A binder for the DUF695 domain-containing protein from Kurthia faced a chemically mixed site. Leucines and other nonpolar residues, spread over helices and loops, lay beside charged and polar groups, so the problem was to cover the greasy surface without leaving those groups cut off from both water and a partner.

Target sequence: MGYVTYLGINFPVDDLTIAKDFNFHLNSEHTDRLALTTVQNEFLHTKYVYAIQLPGELDDLNPQAKIESPIDYELARESLALLILLLRNNLHANDFAAVYFCWFGDEEEKLLGAAEIDLLSSQIPEIHTEERFLIRFNK

Starting sequence of the 69-residue minibinder: SMTPEEVREKAASLLDQAQDILDTGSGTNNEIVELLLEFLSVILEGNAEEAQKDLLDRKEAILAELLDQ

Backbone model:
């Protein structure tokens, strides 16, 4: 059992440029409709929700990981950067997307932290992630 | 699985392709993002994060340029 990352977007994933290669994009093993509906309604508030898998784990975006597992922290930073660029390239003006991650089975638990990211910024903010964490991306 | 030399060669090739698109405008930024995602996956699968520091530095330069657009 490990972390699950949920991506919320307001258009179907088929419209994303990298939809043809889903190795990072969709976790087909996650089929729990109740968990997807809960995350969609409580945290993401987007029309579509997908379980995804990134090269780095976004839960590693924290000060302890930066010190104790700097390579994992950097992979998480790079995965966030690539997600930002993917969303910047594909979202319409004034749209938003979001990600939410938690331990598998914790989808009904209360949110522990959140951050907002401006997709048009040239810099990626330092994010102090927690166990159950929401990131909202605004364009 | 790939040897360390095979990991390095594939990872460097992906960065070369991404850099070429960036330098010439011969493709889209989405294609560059796809190449960088594959680069990260190759490095992670090969456990090459420490050994390939120079390639990670090249990737960071490409990312910075993309973010600055």
């Amino acid at each position: 059992m490990g972390y699950v990352t949920y991506l919320g977007i307001n258009f179907p994933v088929d419209d994303l440029t990298i939809a043809k290669d889903f190795n990072f994009h969709l976790n087909s093993e996650h089929t729990d409709r109740l968990a997807l509906t809960t995350v969609q309604n409580e945290f993401l508030h987007t029309k579509y929700v997908y379980a995804i898998q990134l090269p780095g784990e976004l839960d590693d975006l924290n000060p302890q990981a930066k010190i104790e597992s700097p390579i994992d922290y950097e992979l998480a930073r790079e995965s966030l950067a690539l997600l930002i660029l993917l969303l910047r390239n594909n979202l319409h003006a004034n749209d938003f997307a979001a990600v939410y991650f938690c331990w598998f089975g914790d989808e009904e638990e209360k949110l522990l932290g959140a951050a907002e990211i401006d997709l048009l910024s040239s810099q990626i903010p330092e994010i102090h992630t927690e166990e159950r964490f929401l990131i909202r991306f605004n364009k | 699985s790939m040897t360390p030399e095979e990991v390095r060669e594939k990872a460097a090739s992906l960065l070369d392709q991404a850099q070429d698109i960036l330098d010439t405008g011969s493709g889209t930024n989405n294609e560059i993002v796809e190449l960088l995602l594959e680069f990260l996956s190759v490095i992670l699968e090969g456990n090459a994060e420490e050994a390939q520091k120079d390639l990670l530095d090249r990737k960071e330069a490409i990312l910075a340029e993309l973010l600055d657009q």

All structures and binding outcomes were in silico predictions from a model of the interface, not measurements. Each variant carried one binder edit and was compared with the parent sequence, the best design up to that point.

Per the model, E34->F probably raised affinity for the target. In helix 2 of the binder, the glutamate had rested against target I18, whereas phenylalanine reached F24 and L86 as well. An aromatic ring plausibly suited this nonpolar patch better than a carboxylate did. Elsewhere, binder N30 exchanged a hydrogen bond to target N89 for one to the L16 backbone, and binder E49 and K59 lost some packing. The edit was carried forward.

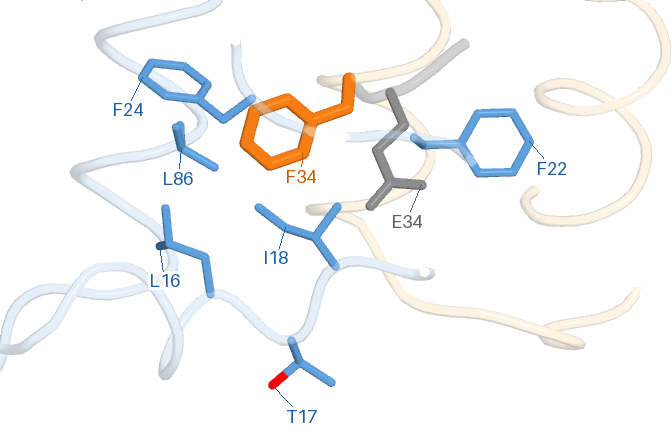
E34->F near target I18, F24 and L86, with the old side chain in gray, the new one in orange and target residues in blue. Here and below, any dashes link polar atoms that lie close in one sampled model; the text follows the consensus of the predictions, so the two can differ.

For S41->L, predicted binding was far weaker than that of the parent sequence. The small helix 2 serine had only grazed target P55. The variant could not be placed reliably on the target, so its contacts were unknown, although leucine may have been too bulky for the space. S41 was retained.

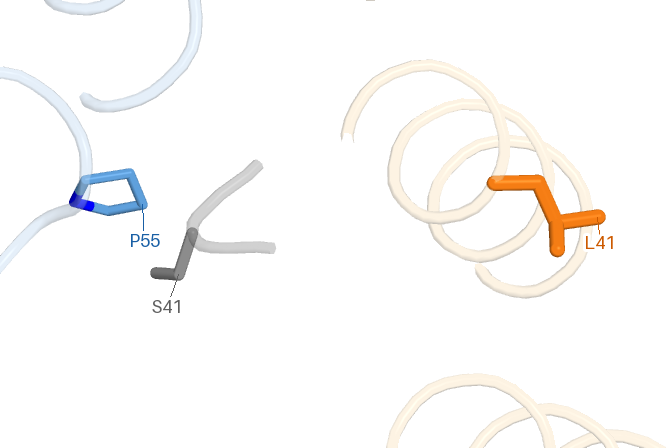
S41->L beside target P55, with the variant superimposed on the earlier design's pose.

With N30->M, the modelled complex seemed much more loosely bound. In helix 2, the asparagine had touched target L86 and formed hydrogen bonds to N90 and the L16 backbone. Methionine instead lay against target F22 and L82, with the binder in a different pose. The amide's hydrogen bonds had probably helped to position the helix, and N30 was kept.

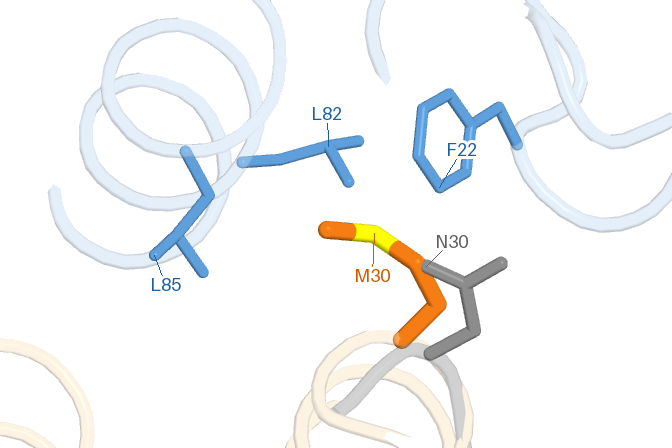
N30->M near target F22, L82 and L85, with the old binder superimposed on the new pose.

When the binder took on L44->K, the predicted result was a large improvement in binding. Lysine preserved this helix 2 position's contact with target L75 and added a hydrogen bond to the backbone of target P55. Its hydrocarbon stem apparently stood in for leucine while its amine satisfied a loop carbonyl. K44 entered the parent sequence.

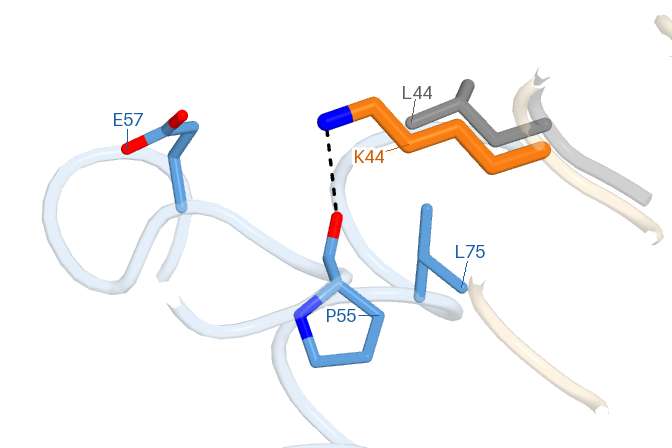
L44->K among target P55, E57 and L75.

According to the model, L40->Y probably lowered affinity sharply. Both side chains, projecting from helix 2, met target P55, L75, E78 and L82, and the only contact lost was between binder N30 and target L86. The contacts did little to explain so large a drop, though the bigger ring may have fitted poorly. The edit was discarded.

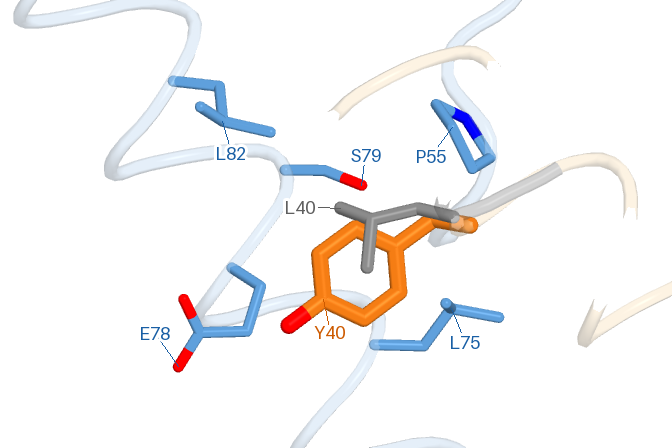
L40->Y among target P55, L75, E78 and L82.

The computed outcome for L37->M was essentially unchanged binding. Methionine kept the helix 2 leucine's contacts with target P55 and L82 and extended to F24, but binder F34 lost contact with target I18. The gain and loss may have cancelled, and L37 stayed.

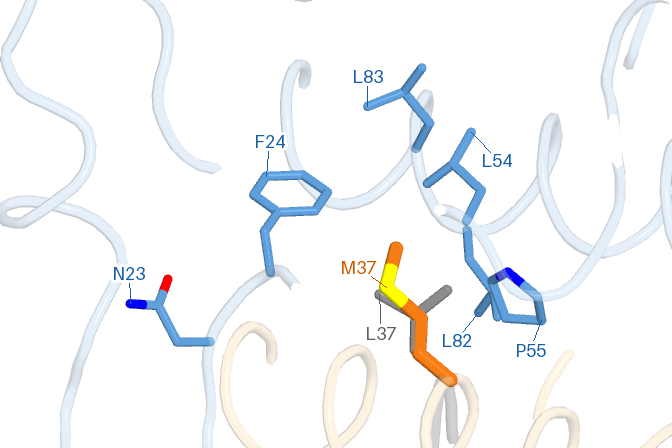
L37->M near target F24, P55 and L82.

With N30->R, the complex appeared more loosely bound in the prediction. The asparagine's contact with target L86 and hydrogen bond to N90 gave way to packing against target D21, and the binder sat differently. Arginine could donate hydrogen bonds, yet it fell short as methionine had, suggesting that the short amide's geometry mattered. N30 again remained.

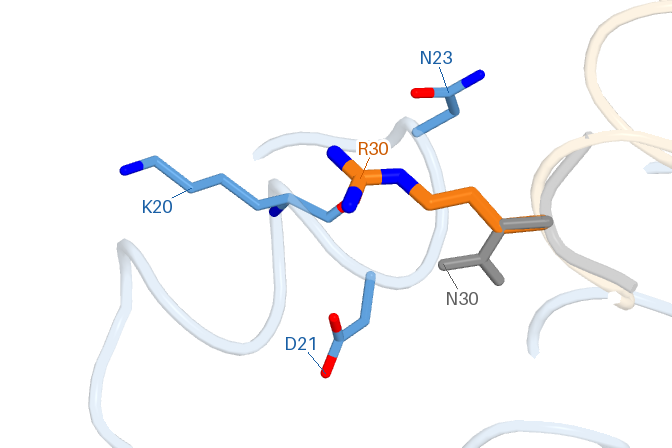
N30->R near target K20, D21 and N23, with the old binder overlaid on the new pose.

Introducing E49->Y was predicted to improve binding. From a binder loop, the glutamate had reached only target I71. Tyrosine spread across target I71, E74, L75 and E78 and formed a hydrogen bond to E78, although binder L40 lost contact with target L75. The ring probably helped by covering more of this helix while removing a negative charge near its glutamates. Y49 was adopted.

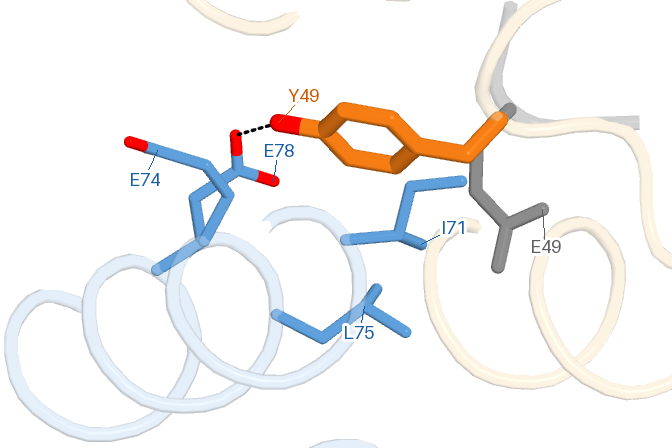
E49->Y alongside target I71, E74, L75 and E78.

The model indicated that L40->I probably reduced affinity greatly. Leucine had contacted target P55 and E78, whereas isoleucine met E74, L75 and E78. Binder N30 and V33 lost their respective contacts with target L86 and L85, and binder Y49 lost its hydrogen bond. Since the two side chains were equal in size, branching nearer the backbone may have disturbed the seating of helix 2. L40 was kept.

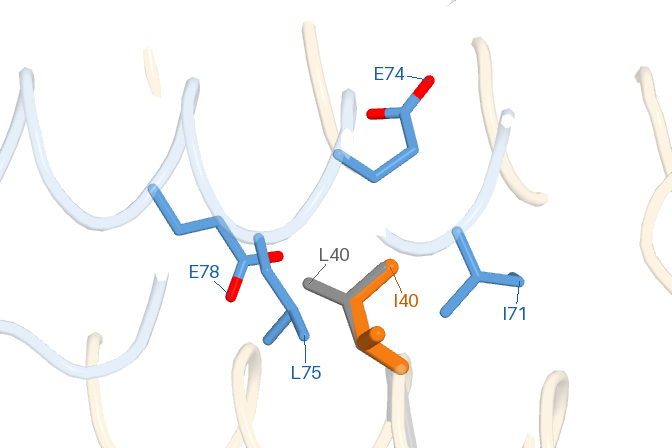
L40->I near target E74, L75 and E78, with the old binder overlaid on the new pose.

For E60->R, computed binding was about level with that of the parent sequence. In helix 3, a glutamate close to the like-charged target E78 became an arginine that formed a salt bridge with it, while binder Y49 stopped packing against E78. That loss, or screening by water, may have offset the better charge pairing. The edit was not adopted.

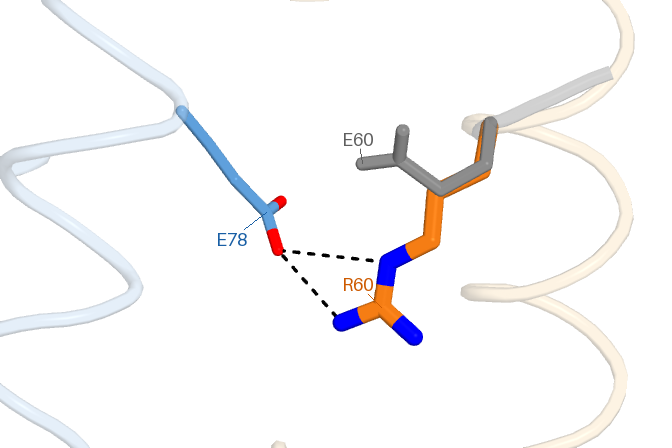
E60->R opposite target E78.

With L63->V, the modelled complex seemed more tightly bound. At this helix 3 position, leucine and valine alike only brushed target A81, L82 and L85, so the contacts did not explain the gain. V63 joined the parent sequence.

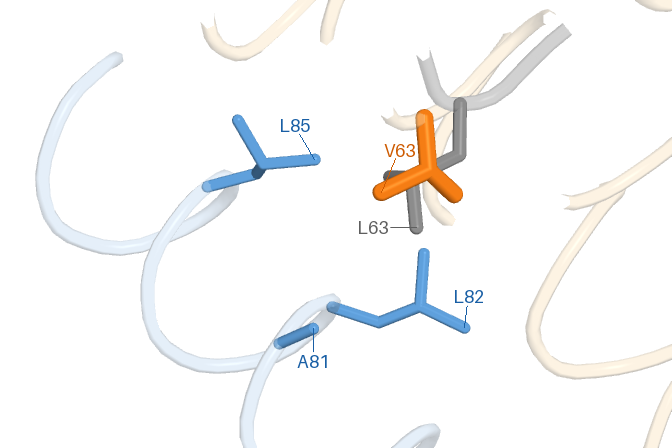
L63->V facing target A81, L82 and L85.

When the binder took on Y49->K, the expected result was weaker binding. Lysine scarcely reached target I71, giving up the tyrosine's broad packing and its hydrogen bond to target E78. Binder E50 also lost contact with target I71, while binder K59 gained packing against target E78. With glutamate and lysine both inferior here, the ring and its hydroxyl seemed to matter more than charge. Y49 was retained.

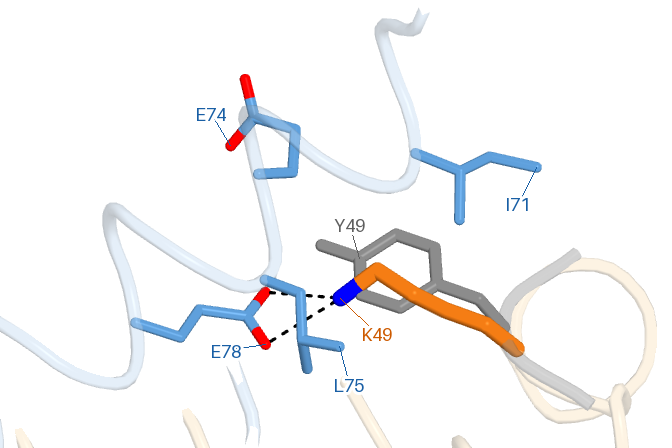
Y49->K alongside target I71, E74, L75 and E78.

Per the model, E38->A probably left affinity much as it was. Neither side chain at this helix 2 position made a lasting contact with the target, which would account for the indifference. The parent sequence stood.

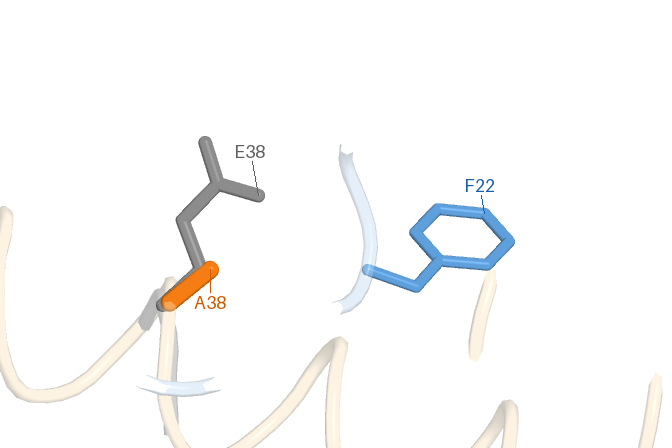
E38->A shown with target F22.

The prediction for E60->G was binding similar to that of the parent sequence. Glycine removed the negative charge near target E78 and made no persistent contact of its own. Together with the arginine variant, this suggested that the apparent repulsion cost little. E60 stayed.

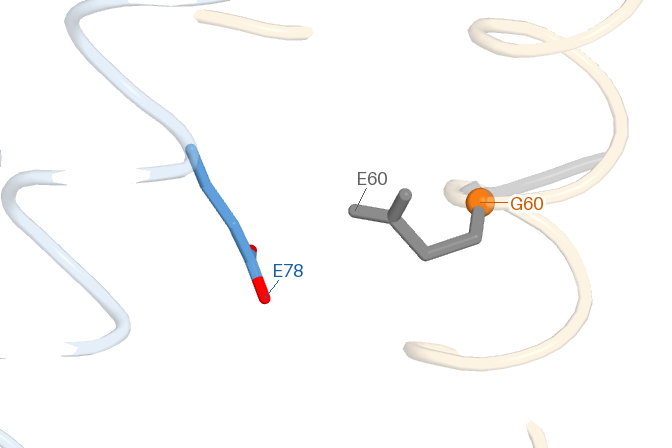
E60->G shown with target E78.

With L40->K, the predicted complex looked far more loosely bound. Lysine still met target P55 and E78 and formed a salt bridge with the latter, but it lost the leucine's contact with L82. Binder F34 also lost packing against target L16, as did binder Y49 against target E74 and E78. The ion pair apparently could not make up for a poorer nonpolar fit, and the edit was dropped.

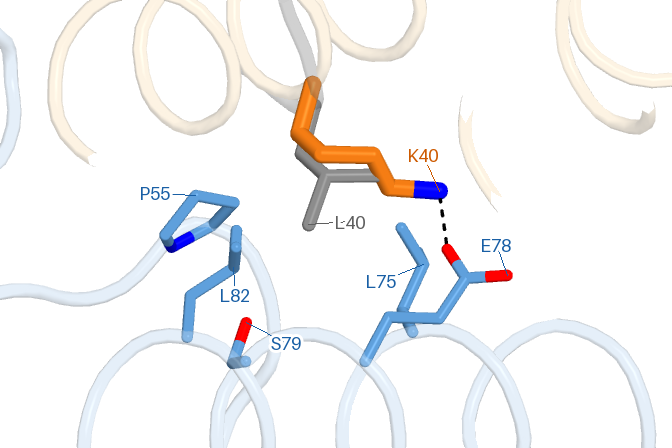
L40->K among target P55, E78 and L82.

Introducing L67->D was expected to bring no appreciable change in binding. The helix 3 leucine had lain against target L85 and I124, with a backbone hydrogen bond to target R88. Aspartate replaced these contacts with a salt bridge to R88, perhaps an even trade so near the binder's end. L67 was kept.

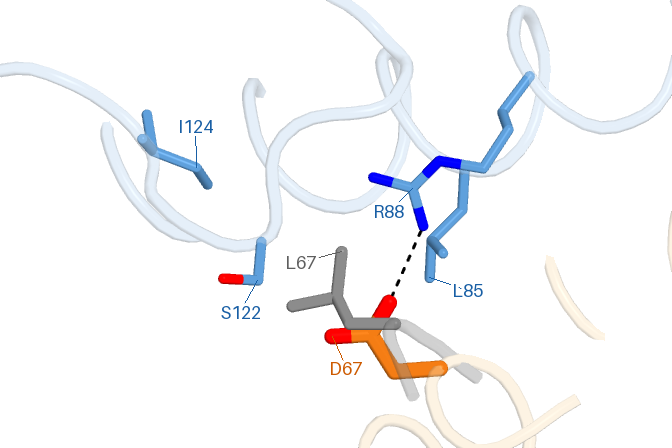
L67->D near target L85, R88 and I124.

The best design overall carried E34->F/L44->K/E49->Y/L63->V. It was predicted to bind far better than the starting design, and its interface was modelled with confidence.

Final sequence: SMTPEEVREKAASLLDQAQDILDTGSGTNNEIVFLLLEFLSVIKEGNAYEAQKDLLDRKEAIVAELLDQ

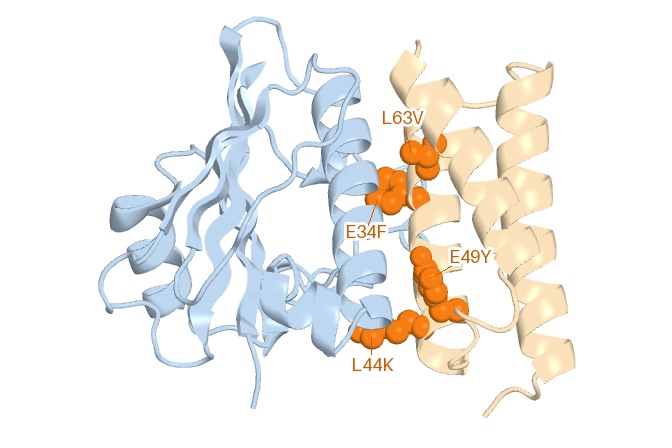
The whole final complex, with the target in pale blue, the binder in pale orange and side chains differing from the start as orange spheres.

The predictions favored an interface built on binder helix 2, with nonpolar V33, L36, L37 and L40 gathered around target L82 and aromatic F34 against target L16, I18, F22 and L86. Hydrogen bonds flanked this core: the short amide of binder N30 engaged target N90 and the L16 backbone, and the long amine-tipped K44 of the binder reached the target P55 backbone. In the binder loop, position 49 favored tyrosine over either charge for covering target I71, E74, L75 and E78. Helix 3 contributed a salt bridge from K59 to target E78 and leucine packing on target L85, and did better with valine than leucine at position 63.

Binder positions 37, 38, 60 and 67 tolerated the substitutions tested. The predictions disfavored replacing binder L40 with an aromatic, beta-branched or positively charged residue, enlarging S41 to leucine, or putting a long side chain in place of N30. No edit that introduced a salt bridge improved predicted binding, so close packing and well-placed hydrogen bonds appeared to be better guides at this site than charge pairing alone.